The target is the UPF0213 protein lp_2058 from Lactobacillales: MASTSKPAASTTAIKKYYFYVLLCADQTLYGGFTDNLQRRLATHNAGKGAKYTRVRSRRPLQLIYHETFTDKSSALKAEYAFKHQSRAAKLKYLSAHDVKI

The starting binder is an antibody Fv: VH: QVQLQQSGPRLVRPSQTLSLTCAISGDSISSGGNNLSWIRQSPSRGLEWLGRTFVNFSGWNDYAVSVKSRITVNPDTSRNQFTLQLNSVTPEDTALYYCARLGVGQSDGSGYFDYWGQGTLVTVSS VL: QSALTQPASVSGSPGQSITISCTGTSSDIGGDDLVSWYQQHPDKAPKVLLYEVSKRPSGVSSRFSGSKSGNTASLTISGLQAEDQADYHCSSDAEEAPYVFGGGTKLTVL

Co-folded model of the target and the binder:
């Protein structure tokens, strides 16, 4: 059954981590970290995500940007850098990456 | 500067559909995931949020429970507008209707409506 | 049958301070700090005075201040002026709807 089993190399070959940005329904920006973008977005939209995104007026949320990393530390540094900026700086950063709100 | 301009009939008969249009100038309706709402005002109920639409998150609409079975809010990006349709109206739907945009200007866009249409007084009567 | 309860009217004299209350539940006012206040003059659309309980947008006078305790938010207008005569509406998010409003308060300046 080797053809039907998941190879150990594919299971451990490359783990990916994401810094991501959501546009909230109240038009605020939320920066986050995850290893699964689609699952995390669904969790936010179900009202089971972060305290910030559980607020009813902030849902639904839209994934508008992400960056992919192979190490967790780099993804967390990107998230931290984004979260510690003013809204104007965040919008400038997103515009520089061809994301317009 | 952003402006919201409303149009639509001011007299509607009971059981008919109330249709209003809100045209946006000074910004694209497609910009920034615009959050666009209809809000009405009457002496007996004050301000009442009816529903919203999200242009860049199409297919997601959010309606007040009191009108959910009768309301549709739709963007029209080609005309830079959005509309209200309220079916099966009764005299209790008589109100001053506003369109409004959730603020993205002076704050982080959190928690308030910064641009409003001029208002349309709609009377529902025979 | 507003989701939030405001007094129907309040009055004050020029130079006085007045306070308008807005009472809800733990599912709205008490749930977070997303309370806004709107001023509405006759035949005009509402205009925001405060957001996030106590923050003022640019151009709004510091005579307008806000606070919240438990399930009750308050708008205070100090140094009352004739042009403050208007209707005042509170709003909050809520579990059942993203935006709910109070019934409005008519302020008369005597």
């Amino acid at each position: 059954m080797a053809s039907t089993s998941k190879p150990a190399a594919s299971t451990t070959a490359i783990k990916k981590y994401y810094f991501y940005v959501l546009l909230c329904a109240d038009q605020t920006l939320y920066g986050g970290f995850t290893d699964n973008l689609q699952r995390r977005l669904a969790t936010h939209n179900a009202g089971k995500g972060a305290k910030y995104t559980r607020v009813r007026s902030r849902r639904p949320l839209q994934l508008i940007y992400h960056e992919t990393f192979t190490d967790k530390s780099s993804a967390l540094k990107a998230e931290y850098a984004f979260k510690h900026q003013s809204r104007a700086a965040k919008l400038k950063y997103l515009s520089a990456h061809d994301v317009k709100i | 500067q952003v402006q919201l301009q409303q149009s639509g009939p001011r007299l509607v008969r009971p059981s008919q559909t109330l249709s209003l249009t809100c045209a946006i100038s000074g910004d694209s309706i497609s910009s920034g995931g615009n959050n666009l709402s209809w809000i009405r005002q009457s002496p007996s109920r004050g301000l009442e949020w009816l529903g919203r639409t999200f242009v860049n998150f199409s297919g997601w609409n959010d309606y007040a429970v009191s009108v959910k079975s009768r309301i549709t809010v739709n963007p029209d990006t080609s005309r830079n507008q959005f509309t209200l349709q309220l079916n099966s109206v009764t005299p209790e739907d008589t109100a001053l209707y506003y369109c409004a945009r959730l603020g993205v200007g002076q704050s982080d866009g959190s928690g308030y409506f910064d641009y409003w249409g001029q208002g349309t007084l709609v009377t529902v009567s025979s | 049958q507003s989701a939030l309860t405001q007094p129907a009217s309040v009055s004050g004299s020029p130079g006085q301070s007045i306070t308008i209350s807005c009472t809800g539940t733990s599912s709205d006012i008490g749930g977070d700090d997303l309370v806004s206040w709107y001023q509405q003059h006759p035949d005009k659309a509402p205009k925001v005075l405060l957001y996030e309980v106590s923050k003022r947008p640019s151009g709004v006078s510091s005579r307008f201040s806000g606070s919240k305790s438990g399930n009750t938010a308050s708008l205070t207008i100090s140094g009352l002026q004739a042009e403050d005569q208007a209707d005042y509406h509170c709003s909050s998010d809520a579990e059942e709807a993203p935006y709910v409003f109070g019934g409005g308060t008519k302020l008369t300046v005597l």

Numbering is sequential along each chain. Binder residues carry VH or VL, and all others are the target's. The site centres on Ala25 to Gln27, met by CDR-H1 and CDR-H3, and on Val55 to Gln62, shared between CDR-H2 and the VL loops. Every structure and effect on binding described here comes from computation, not experiment.

## VH L102F and S110D

It would seem that VH L102F with S110D leaves predicted affinity far lower. VH Leu102 normally rests against Asp26, to which VH Ser110 hydrogen-bonds. The mutant cannot be placed reliably, but either added bulk or a carboxylate beside Asp26 could be responsible.

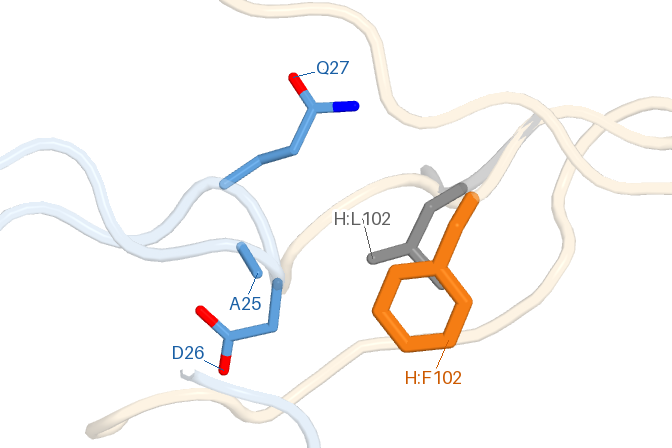
VH L102F overlaid on the earlier pose near Ala25, Asp26 and Gln27, with the old side chain gray, the new orange and target residues blue. In every panel, a dashed line is a polar contact in that particular model; the text counts only contacts that most of the models share.

## VL D93Q and Y99K

The VL D93Q and Y99K mutant behaves in the model as a severely compromised binder. VL Tyr99 originally lies against Ser57, while VL Asp93 grazes Val55 to Ser57. Lysine would replace a ring with positive charge near a basic stretch, though without a dependable structure neither substitution can be singled out.

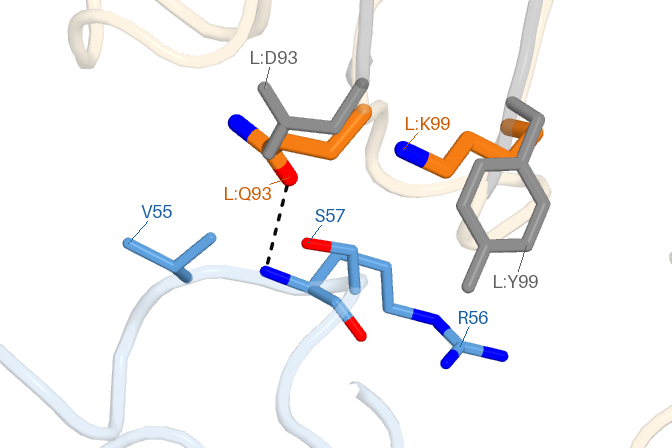
VL D93Q and Y99K with Val55, Arg56 and Ser57.

## VH W60N

VH W60N: a far worse predicted binder. The tryptophan sits against Pro60, a favourable pairing of rings. No convincing pose emerges for the mutant, presumably because a small amide cannot replace that broad nonpolar surface.

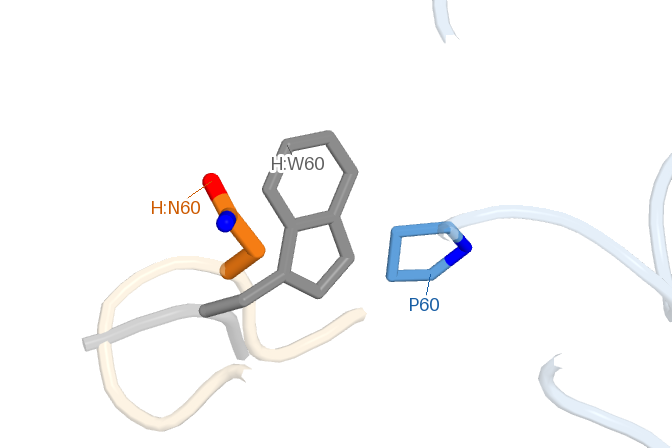
VH W60N overlaid on the earlier pose beside Pro60.

## VL D93E

Relative to the best design so far, VL D93E makes the computed interaction much weaker. The aspartate only skirts Val55 to Ser57, yet an extra methylene leaves the pose uncertain. Since the charge is unchanged, I suspect limited room.

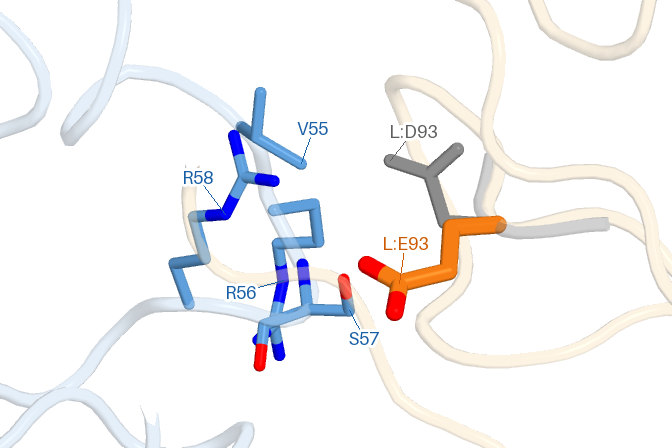
VL D93E overlaid on the earlier pose near Val55 to Arg58.

## VH V104T

It would seem that VH V104T leaves predicted affinity about where it was. Valine leans on Gln27, whereas the similarly shaped but polar threonine hardly reaches it, so that contact probably contributes little. Valine stays.

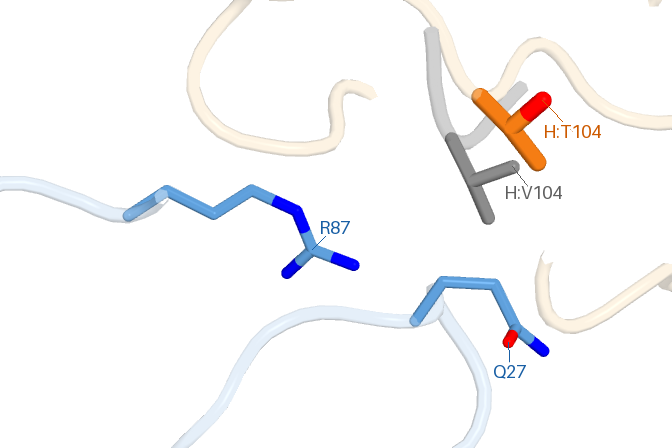
VH V104T with Gln27 and Arg87.

## VH G103L

VH G103L behaves as a much poorer binder in the model. The glycine lies at the fringe of Asp26 and Gln27, and the mutant has no reliable placement. CDR-H3 may need glycine's compactness or backbone freedom here.

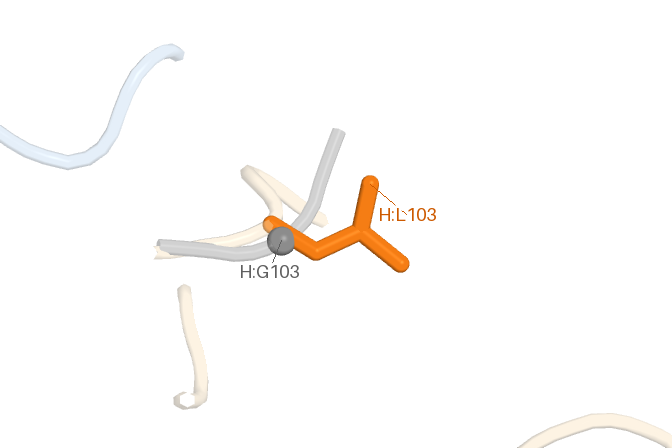
VH G103L overlaid on the earlier pose, with no target residue close enough to draw.

## VL A97W

VL A97W: a worse predicted binder. Alanine only brushes target Arg56, and with tryptophan the arrangement becomes uncertain. The indole may be too large for this part of CDR-L3.

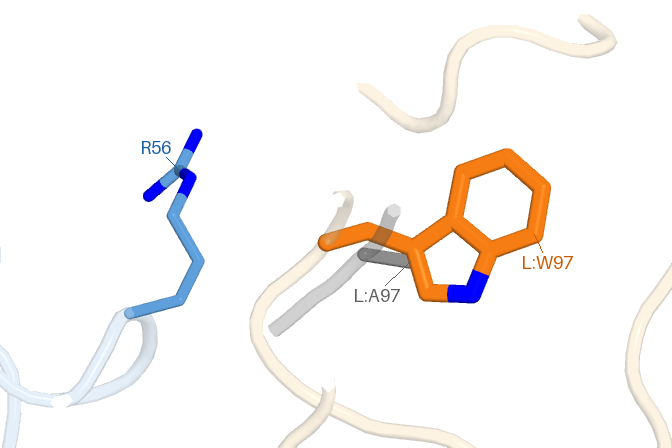
VL A97W beside target Arg56.

## VH N56H and F57L

Relative to the best design so far, VH N56H with F57L makes the modelled interaction neither stronger nor weaker. Histidine, like asparagine, scarcely meets Gln62. Leucine keeps the phenylalanine's contact with Gln62 but gives up Pro60, perhaps offset by closer packing from VH Ser110 and VL Asp93. Neither substitution is kept.

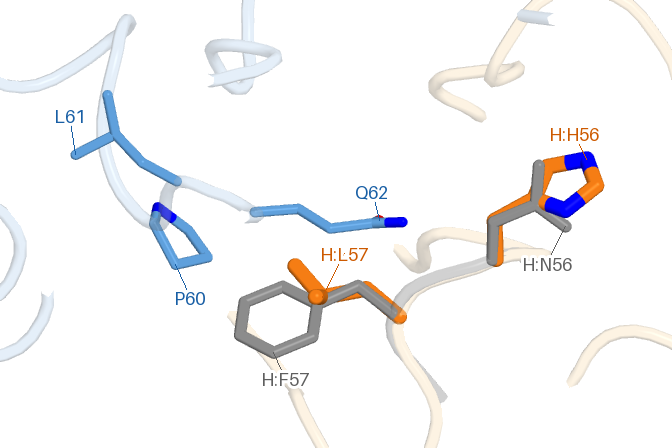
VH N56H and F57L with Pro60, Leu61 and Gln62.

## VH L102A and VL P98Q

VH L102A with VL P98Q appears to leave predicted affinity far lower. Alanine shortens the side chain that covered Asp26, and glutamine replaces a rigid ring that lay against Ser57. Either loss could matter, and there is no trustworthy pose to consult.

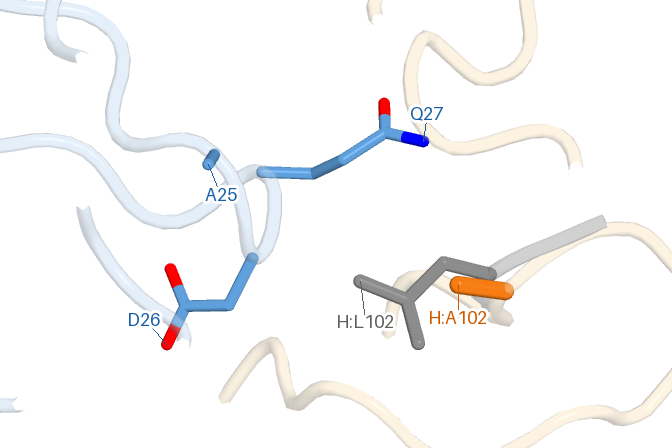
VH L102A overlaid on the earlier pose near Ala25, Asp26 and Gln27.

## VL D32Y

VL D32Y behaves as an improved binder in the model and is carried forward. Aspartate hardly reached Val55, but tyrosine lies against both Val55 and Lys51. The VL Gly31 backbone now hydrogen-bonds to Lys51, and VL Asp93 to Ser57. Although this patch is basic, its exposed hydrocarbon seems to suit a ring better than a short acid.

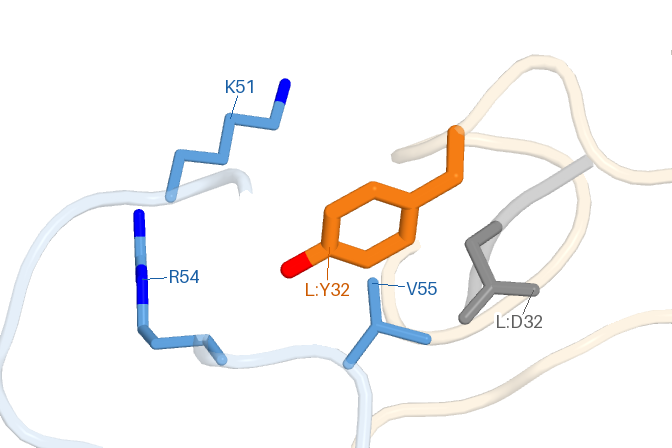
VL D32Y with Lys51, Arg54 and Val55.

## VH N56R

VH N56R: a better predicted binder, also kept. Asparagine had no persistent partner, whereas arginine reaches Leu23 and Ile101 and hydrogen-bonds to Gln62. Neighbouring VH Phe57 settles against Ala25, Pro60 and Leu61. Reach is the likely advantage, consistent with the shorter histidine making little contact here.

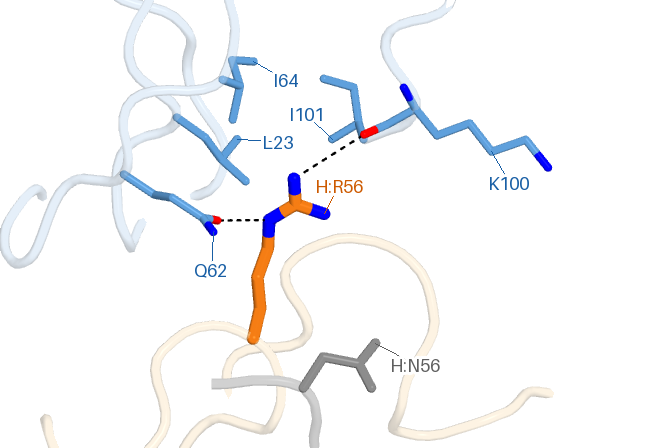
VH N56R with Leu23, Gln62, Lys100 and Ile101.

## VL P98E

Relative to the best design so far, VL P98E makes the computed interaction much weaker. Proline nestles against target Arg56 and Ser57, but glutamate finds no lasting contact despite the nearby positive charge. VH Arg52 also loses its hydrogen bonds to that backbone, suggesting that proline helps seat this segment against both chains.

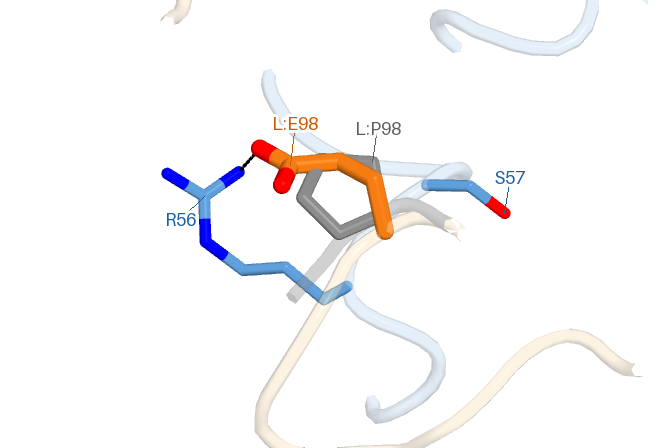
VL P98E with target Arg56 and Ser57.

## VH G111S and VL A97V

It would seem that VH G111S with VL A97V leaves predicted affinity higher, and both are retained. Serine hydrogen-bonds to the backbone of Asp26, a residue glycine merely grazed, while valine stays marginal to target Arg56. VH Asn35 and VH Phe54 gain packing against Gln27, although the latter leaves Pro60. The new hydrogen bond is an attractive explanation, but neither substitution is tested alone.

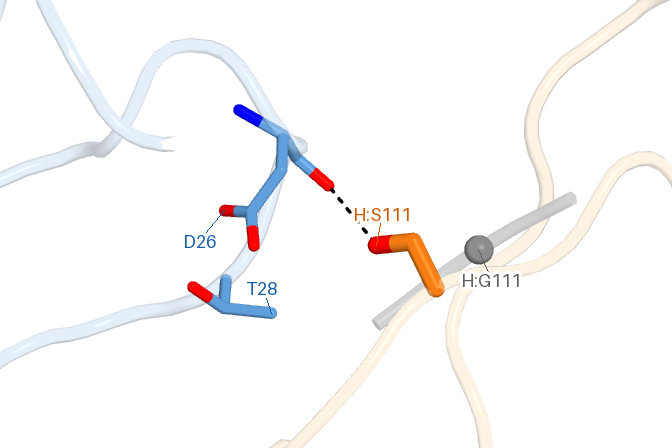
VH G111S with Asp26 and Thr28.

## VH N34H

VH N34H behaves in the model much like the best design so far and is not adopted. Both side chains only skim Gln27, so the position looks peripheral.

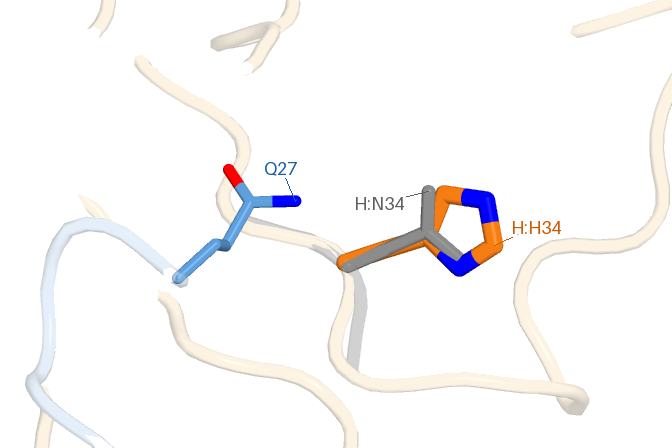
VH N34H beside Gln27.

## VH G103R and S111L

VH G103R with S111L: a far worse predicted binder. Arginine finds no stable partner where glycine bordered Gln27. Leucine touches Asp26 but cannot supply serine's hydrogen bond, and VH Arg56 loses its bond to the Lys100 backbone. The result echoes VH G103L, though either substitution could contribute.

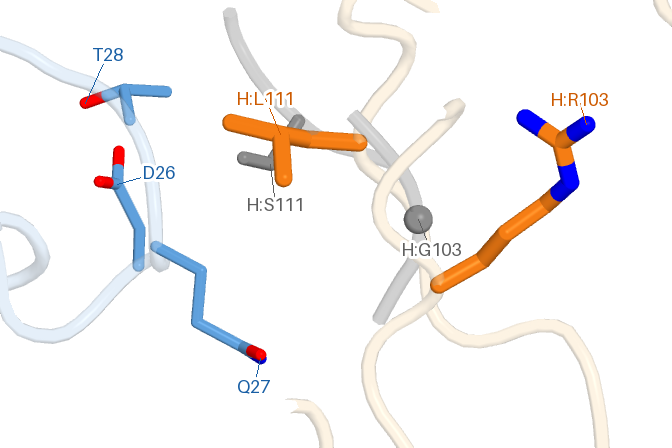
VH G103R and S111L with Asp26, Gln27 and Thr28.

## VH V104F and G109D

Relative to the best design so far, VH V104F with G109D makes the modelled interaction weaker. Phenylalanine keeps valine's partners, Gln27 and Arg87. Aspartate meets Thr28 and forms salt bridges with Arg87 and Lys90, but glycine's backbone hydrogen bond to Arg58 disappears, as does packing on Gln27 by VH Asn35 and VH Phe54. Those losses may outweigh the new charge pairs.

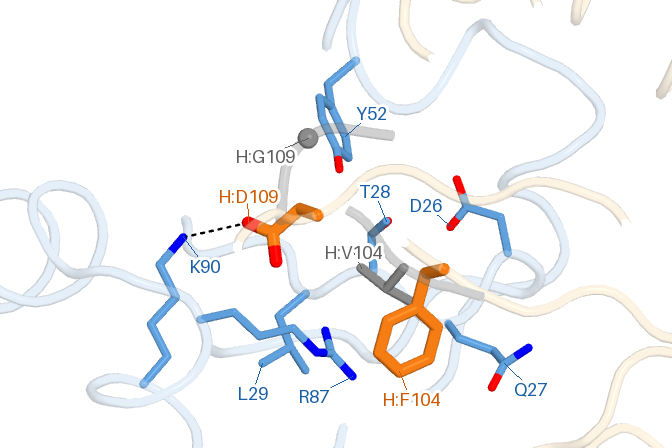
VH V104F and G109D with Gln27, Thr28, Arg87 and Lys90.

## VH F54W

VH F54W appears to leave predicted affinity about unchanged, so phenylalanine stays. Either ring covers Leu23, Ala25 and Gln27. VH Arg56 gains contact with Leu23 while VH Trp60 loses Leu23 and Cys24, so the larger ring seems only to redistribute packing.

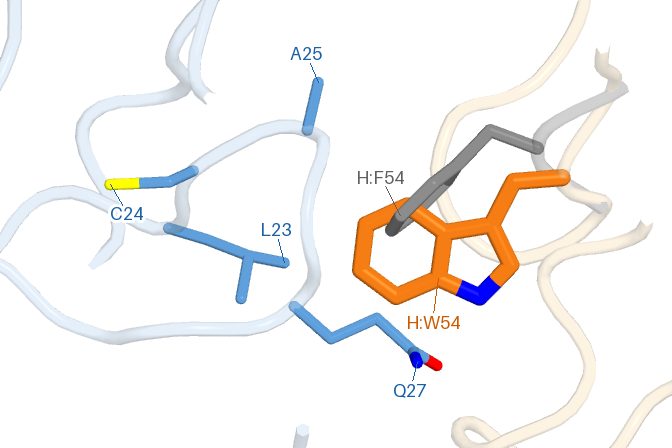
VH F54W with Leu23, Cys24, Ala25 and Gln27.

## What the target favours

The best design overall carries VH N56R and G111S with VL D32Y and A97V, and is predicted to bind far better than the start: VH: QVQLQQSGPRLVRPSQTLSLTCAISGDSISSGGNNLSWIRQSPSRGLEWLGRTFVRFSGWNDYAVSVKSRITVNPDTSRNQFTLQLNSVTPEDTALYYCARLGVGQSDGSSYFDYWGQGTLVTVSS VL: QSALTQPASVSGSPGQSITISCTGTSSDIGGYDLVSWYQQHPDKAPKVLLYEVSKRPSGVSSRFSGSKSGNTASLTISGLQAEDQADYHCSSDAEEVPYVFGGGTKLTVL

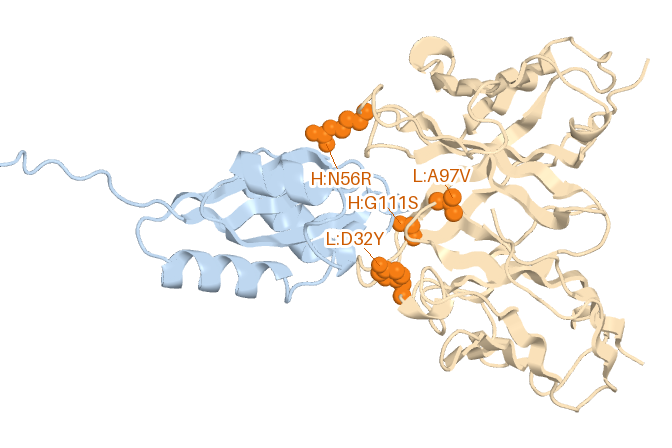
The final complex, with the target pale blue, the binder pale orange and side chains that differ from the start as orange spheres.

Around Leu23 and Pro60 to Gln62, the predictions favour broad aromatic packing, especially from VH Trp60, with a long arginine at VH 56 reaching the target's C terminus. VH 54 accepts either phenylalanine or tryptophan.

At Asp26 and Gln27, they favour a closely fitted CDR-H3, with leucine at VH 102, glycine at VH 103 and a small hydrogen-bond donor at VH 111, although only the glycine is tested in isolation. In the final model, VH Asp108 pairs with Arg87 and Lys90.

Along Lys51 to Arg58, they favour an aromatic ring at VL 32, a short aspartate at VL 93 and proline at VL 98, with VL Tyr99 alongside. VL Glu95 and VH Asp62 supply salt bridges to target Arg54 and Arg56, respectively.

The predictions argue against bulk at VH 103, tryptophan at VL 97 and a small polar residue at VH 60. They also discourage adding acids simply because the site is basic, particularly where that costs existing packing or backbone hydrogen bonds.